# Side-chain changes in an antibody Fv against a Ligilactobacillus minor capsid protein

The target is a minor capsid protein from Ligilactobacillus.

Target sequence: MIDLEERLQEAITSANLDLPTELYSGYLSGLDTPELRLMLLPGSQTIEEDMVGNKTRQFLAEVRMRDDDESRIQDTLYKIASFLDSEAFNLQSGNSSFTFTDLTITDFPHLIYADEGGKLIYTLDFSLTVDTYANGKD

Starting Fv, numbered sequentially along each chain: VH: EVKLVESGGGLVQPGGSLKLSCAASGITFSKSYMSWVRQTPEKRLEWVAYISDKGSTAYYPDTVKGRFTISRDNAKNSLYLQMSSLRSEDTAMYYCARPGLGESSDDDEDVWGAGTTVTVSS VL: DIQMTQSPSSLSASLGGKVTITCKASQDIDNELAWYQHKPGKGPRLLIQYASILQPDIPSRFTGSGSGRDYSFSISNLEPEDIAIYYCLQYLDGFTFGGGTQLEIK

Every structure and every shift in binding described here comes from computation on predicted interfaces, not from measurement.

## Trial 1: L:D93S

Assessed for binding to the target, the L:D93S variant is predicted to bind less strongly than the starting Fv. L:D93 (L: marks the light chain, H: the heavy, and target residues have no prefix) sits in CDR-L3, lying against Y113 and I121 and forming a salt bridge with R66. Serine is shorter and neutral, and only grazes its surroundings. Losing both the charge pair and the close fit probably explains the drop, and the starting Fv remains the working design.

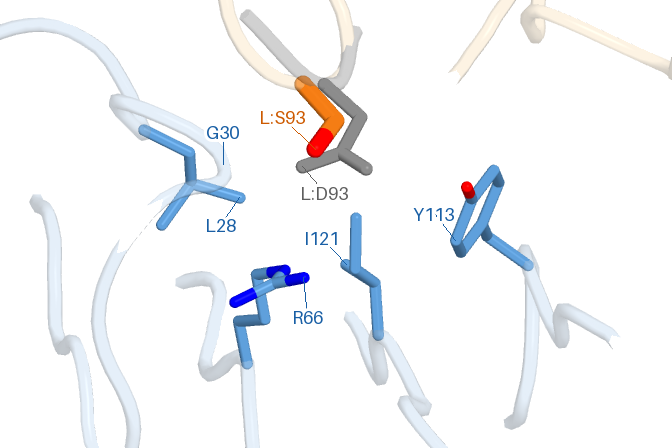
L:D93S, with the old side chain in gray, the new one in orange and target residues L28, G30, R66, Y113 and I121 in blue. Only one of the repeated predictions is pictured each time, with dashes for its possible hydrogen bonds; the discussion ignores those that don't recur across predictions.

## Trial 2: H:E103K

All told, the H:E103K variant is expected to bind more weakly than the working design. This CDR-H3 glutamate pairs with R57, rests against L40 and F59, and hydrogen-bonds to the backbones of L40 and G43. Lysine merely brushes S25, L40 and P42, and elsewhere H:Y59 loses touch with D32. Even the main-chain bond to L40 goes, suggesting that the reversed charge unseats this part of the loop. The glutamate stays.

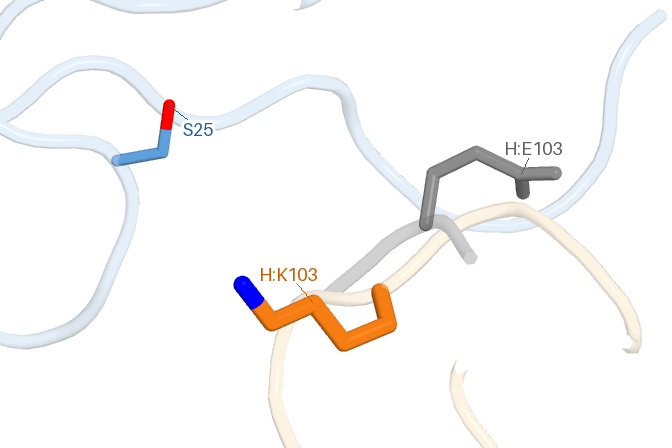
H:E103K near target S25, with the old binder laid onto the new pose.

## Trial 3: H:Y50L

With H:Y50L introduced, predicted affinity holds about steady. The CDR-H2 tyrosine leans on Y27, whereas leucine finds no lasting contact. Meanwhile H:E103 settles against P42 and L:Y50 against L41. Either these gains offset the loss or the ring contributes little. The change is not carried forward.

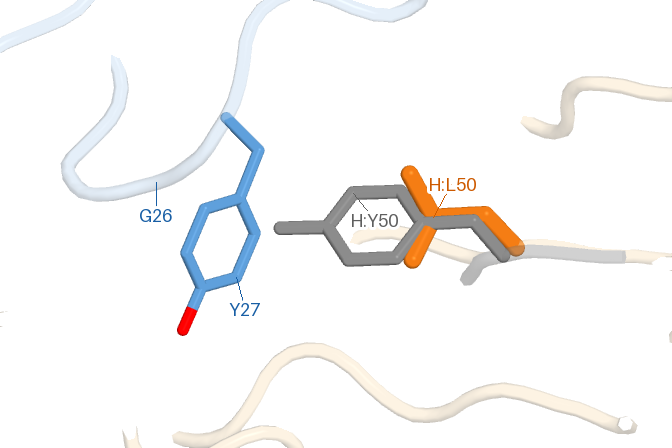
H:Y50L beside target G26 and Y27.

## Trial 4: H:Y59K

By the model's reckoning, H:Y59K gives about as good a binder as the working design. This CDR-H2 tyrosine lies across S29, L31 and D32 and hydrogen-bonds to R37. Lysine gives up L31 and R37 but forms salt bridges with D32 and E35. Nearby, H:Y50 shifts from Y27 to S29, and H:Y33 picks up Y27. It looks like an even trade of ring contacts for charge pairing, and the tyrosine is retained.

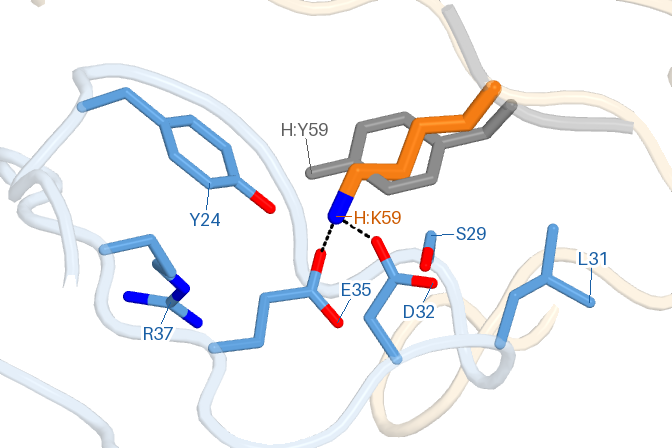
H:Y59K among target S29, L31, D32, E35 and R37.

## Trial 5: H:Y33W

The modelled grip of the H:Y33W variant tightens greatly. In CDR-H1, the tyrosine spreads over Y24, S25 and G26, while tryptophan bears on Y24 alone, and H:Y59 gains a hydrogen bond to E35. The broader indole may suit the aromatic Y24 better, though the contacts do not fully explain so large a gain. This variant becomes the working design.

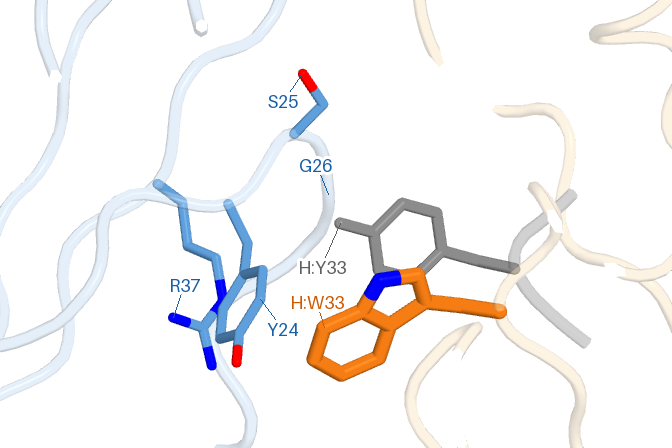
H:Y33W with target Y24, S25, G26 and R37.

## Trial 6: L:D93Y

For the L:D93Y variant, computed binding is far weaker than for the working design. Tyrosine still meets R66, Y113 and I121, keeps a hydrogen bond to Y113 and reaches L28 and G30. It even removes a negative charge from beside D115. But the R66 salt bridge is gone, H:Y59 lets go of D32 and E35, and L:I2 leaves Y113, although L:Q27 gains a hydrogen bond there. Since a small and a large neutral residue both fare worse, the charge is probably what counts. The aspartate stays.

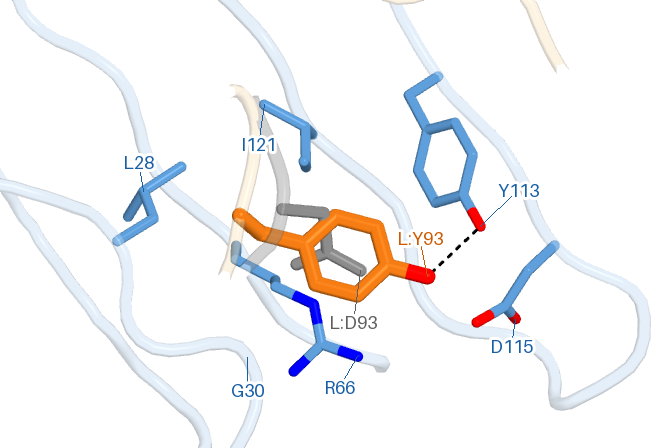
L:D93Y among target L28, G30, R66, Y113, D115 and I121.

## Trial 7: L:Y50S

Overall, the L:Y50S variant is predicted to bind more weakly. In the working design, this CDR-L2 ring covers L41 and P42, a nonpolar stretch of target loop. Serine scarcely reaches P42 and presumably leaves the patch exposed, so the change is dropped.

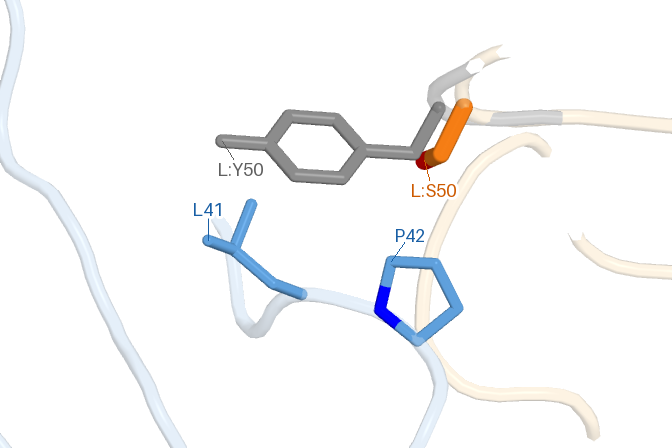
L:Y50S next to target L41 and P42.

## Trial 8: H:E103K

With H:E103K introduced again, now alongside H:W33, predicted affinity falls sharply. In this structure the glutamate holds L40 through packing and a main-chain hydrogen bond, sits near the like-charged E5 and shows no bridge to R57. Lysine removes that repulsion, yet loses the hold on L40 and only skims S25, Y27, L40 and P42. The lost L40 anchor is common to both lysine trials, making it a likelier cause than the salt bridge alone. The working design is unchanged.

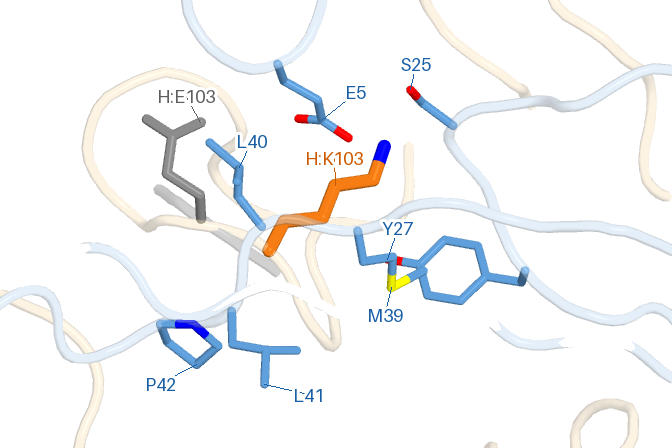
H:E103K with target E5, S25, Y27, L40 and P42.

## Trial 9: H:P99L

The model makes H:P99L a stronger binder than the working design. Proline, near the start of CDR-H3, already touches Y27. Leucine preserves that nonpolar contact and adds a hydrogen bond to Y27 through its backbone. Unlike proline, leucine has an amide hydrogen and leaves the main chain freer to adjust, either of which could help. H:P99L joins H:Y33W in the working design.

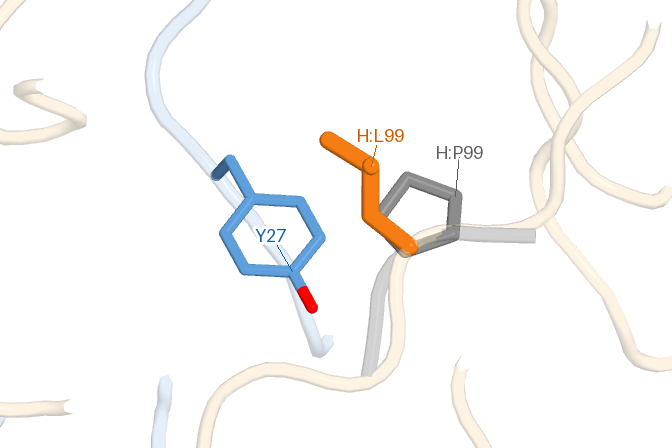
H:P99L beside target Y27.

## Trial 10: L:L92Y

The predicted grip of the L:L92Y variant loosens greatly. The CDR-L3 leucine rests on Y113, whereas tyrosine lies against R64, I112 and I121. L:I2 and L:D93 also part from Y113, the latter losing a hydrogen bond. L:Q27 gains a hydrogen bond to Y113 and L:Y91 meets Y27, but apparently without making up the difference. The larger ring seems to disrupt the light chain's fit around Y113, and leucine is kept.

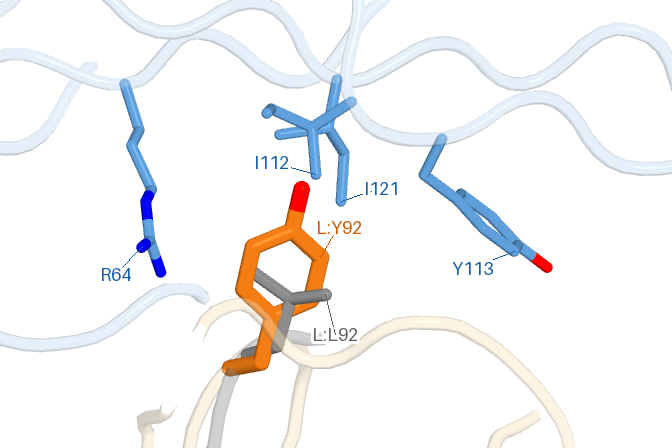
L:L92Y among target R64, I112, Y113 and I121.

## Trial 11: L:Y50T

With L:Y50T in place, computed affinity falls. Threonine has a methyl group that serine lacks, but it too loses L41 and makes only glancing contact with P42. Together, the two substitutions suggest that this patch needs the reach and broad face of a larger side chain. Tyrosine remains.

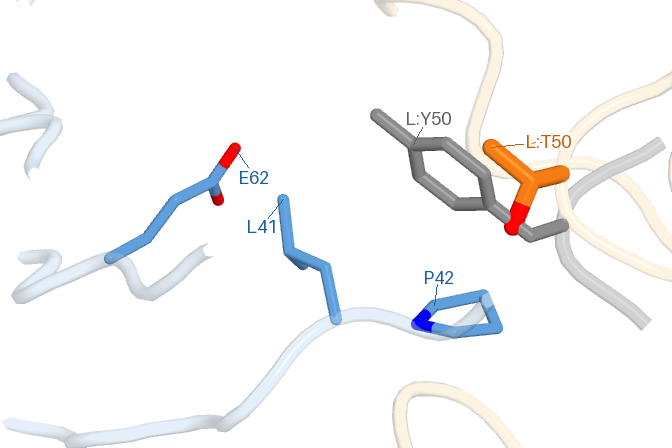
L:Y50T with target L41, P42 and E62.

## Trial 12: H:D107K

As modelled, the H:D107K variant is a stronger binder than the working design. The CDR-H3 aspartate hardly reaches M1, while lysine forms a salt bridge with E5 in the target's acidic N-terminal helix. Its neighbours engage too: H:S105 makes a main-chain hydrogen bond with I2 and also bonds to R57, and H:D106 settles against I2. Complementary charge plausibly draws this otherwise acidic loop and the N-terminus together. The working design takes on H:D107K.

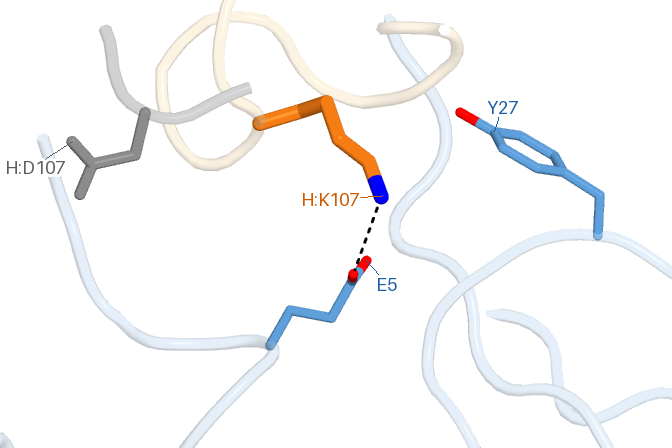
H:D107K with target E5 and Y27, the old binder laid onto the new pose.

## Trial 13: L:Q27W

The expected grip of the L:Q27W variant neither tightens nor loosens appreciably. The CDR-L1 glutamine lies against Y113. Tryptophan does the same and adds a hydrogen bond to the I112 backbone. That bond may simply replace one to water, which would explain the lack of benefit. The change is not adopted.

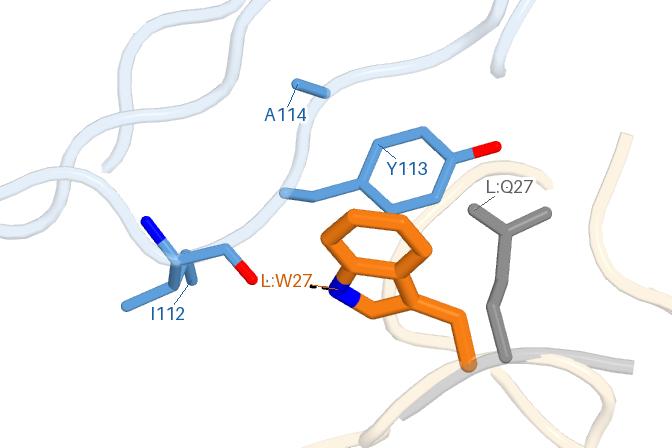
L:Q27W near target I112, Y113 and A114.

## Trial 14: H:S105Y

When H:S105Y is assessed, its predicted binding roughly matches the working design's. Tyrosine preserves serine's hydrogen bonds to I2 and R57 and lays its ring against I2, R57 and F59. H:E103 gains contact with P42 and H:D108 with M1, but H:E103 loses the salt bridge to R57 that it has in the working design. Gains and loss may cancel, and serine stays.

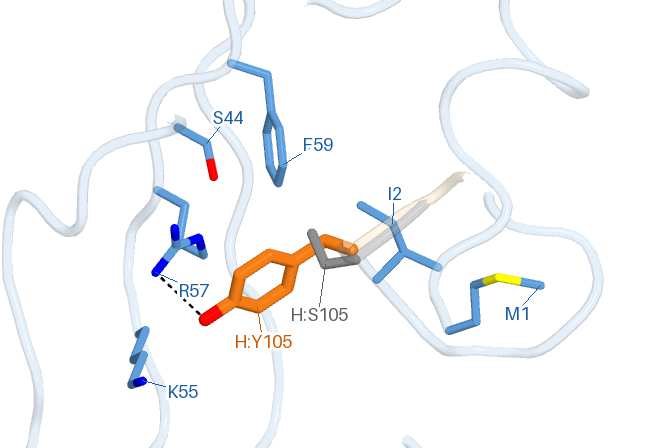
H:S105Y among target M1, I2, S44, K55, R57 and F59.

## Trial 15: H:D108F

On balance, the H:D108F variant is computed to bind much as before. This CDR-H3 aspartate only brushes M1, and phenylalanine makes fuller contact with it. A ring suits methionine, but a chain's first residue is often mobile and may offer little purchase. The aspartate is retained.

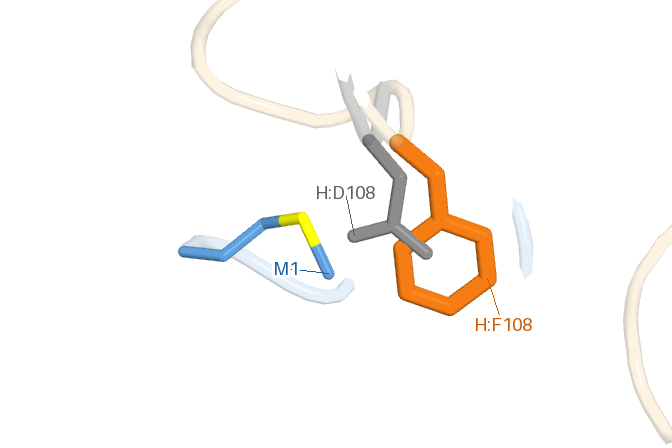
H:D108F beside target M1.

## Trial 16: H:D106S

With H:D106S introduced, modelled affinity stays about level. The aspartate nestles against I2, E5 and L40 and hydrogen-bonds to the backbone of L4 and E5, at the price of sitting near E5's negative charge. Serine sheds both the packing and the repulsion, and bonds to the backbone of I2 and E5. Either small polar residue seems able to serve at the start of this helix. The working design keeps aspartate.

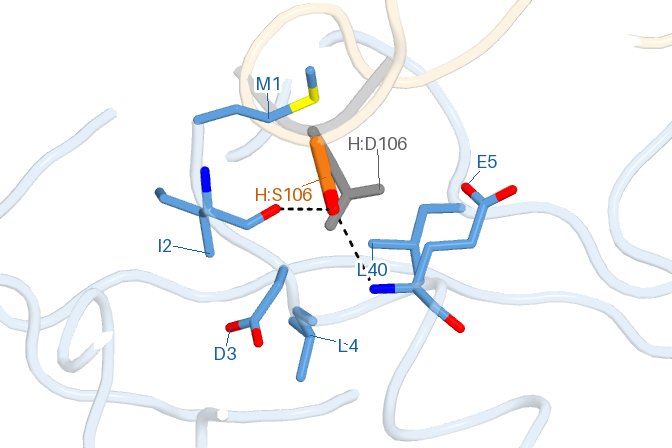
H:D106S with target I2, L4, E5 and L40.

## Trial 17: H:T28I

By the model's estimate, H:T28I is about as good a binder as the working design. Neither threonine nor isoleucine makes a lasting target contact from this CDR-H1 position, which fits the neutral result. The change is left out.

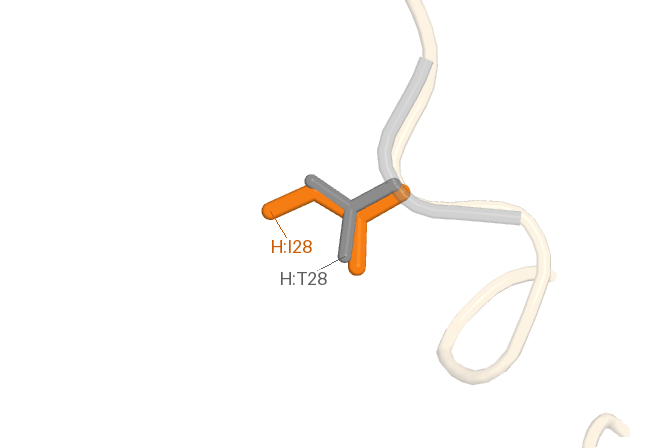
H:T28I, with no target residue close enough to draw.

## The final design and what this target wants

The best design overall is H:Y33W+H:P99L+H:D107K. It is predicted to bind far more strongly than the starting Fv, and its interface is modelled with confidence.

Final Fv: VH: EVKLVESGGGLVQPGGSLKLSCAASGITFSKSWMSWVRQTPEKRLEWVAYISDKGSTAYYPDTVKGRFTISRDNAKNSLYLQMSSLRSEDTAMYYCARLGLGESSDKDEDVWGAGTTVTVSS VL: DIQMTQSPSSLSASLGGKVTITCKASQDIDNELAWYQHKPGKGPRLLIQYASILQPDIPSRFTGSGSGRDYSFSISNLEPEDIAIYYCLQYLDGFTFGGGTQLEIK

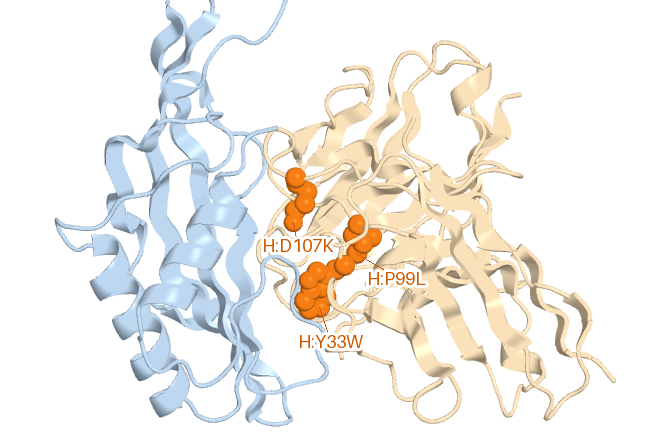
The whole final complex, with the target pale blue, the binder pale orange and the side chains of H:Y33W+H:P99L+H:D107K as orange spheres.

On the heavy chain, the predictions favor tryptophan at H:33 against Y24, leucine over proline at H:99 against Y27, and a positive charge at H:107 facing E5. H:L99 keeps its packing in the final structure but not its backbone hydrogen bond, so that bond is an uncertain explanation for its benefit. Glutamate is favored over lysine at H:103, where it holds the L40 backbone and can pair with R57.

On the light chain, they favor an acid at L:93 for R66, leucine at L:92 against Y113, and a broad ring at L:50 over L41 and P42. The salt bridges from L:D30 and L:E32 to R64, and the contacts of H:L101 and L:F95 with Y27, also persist, though no trial tests them.

The predictions argue against reversing the charge at H:103, neutralizing L:93, shrinking L:50 or putting a bulky tyrosine at L:92. They tolerate the substitutions tried at H:28, H:50, H:59 and H:106, and give no clear reward for aromatic rings at L:27, H:105 or H:108, even though those rings add contacts.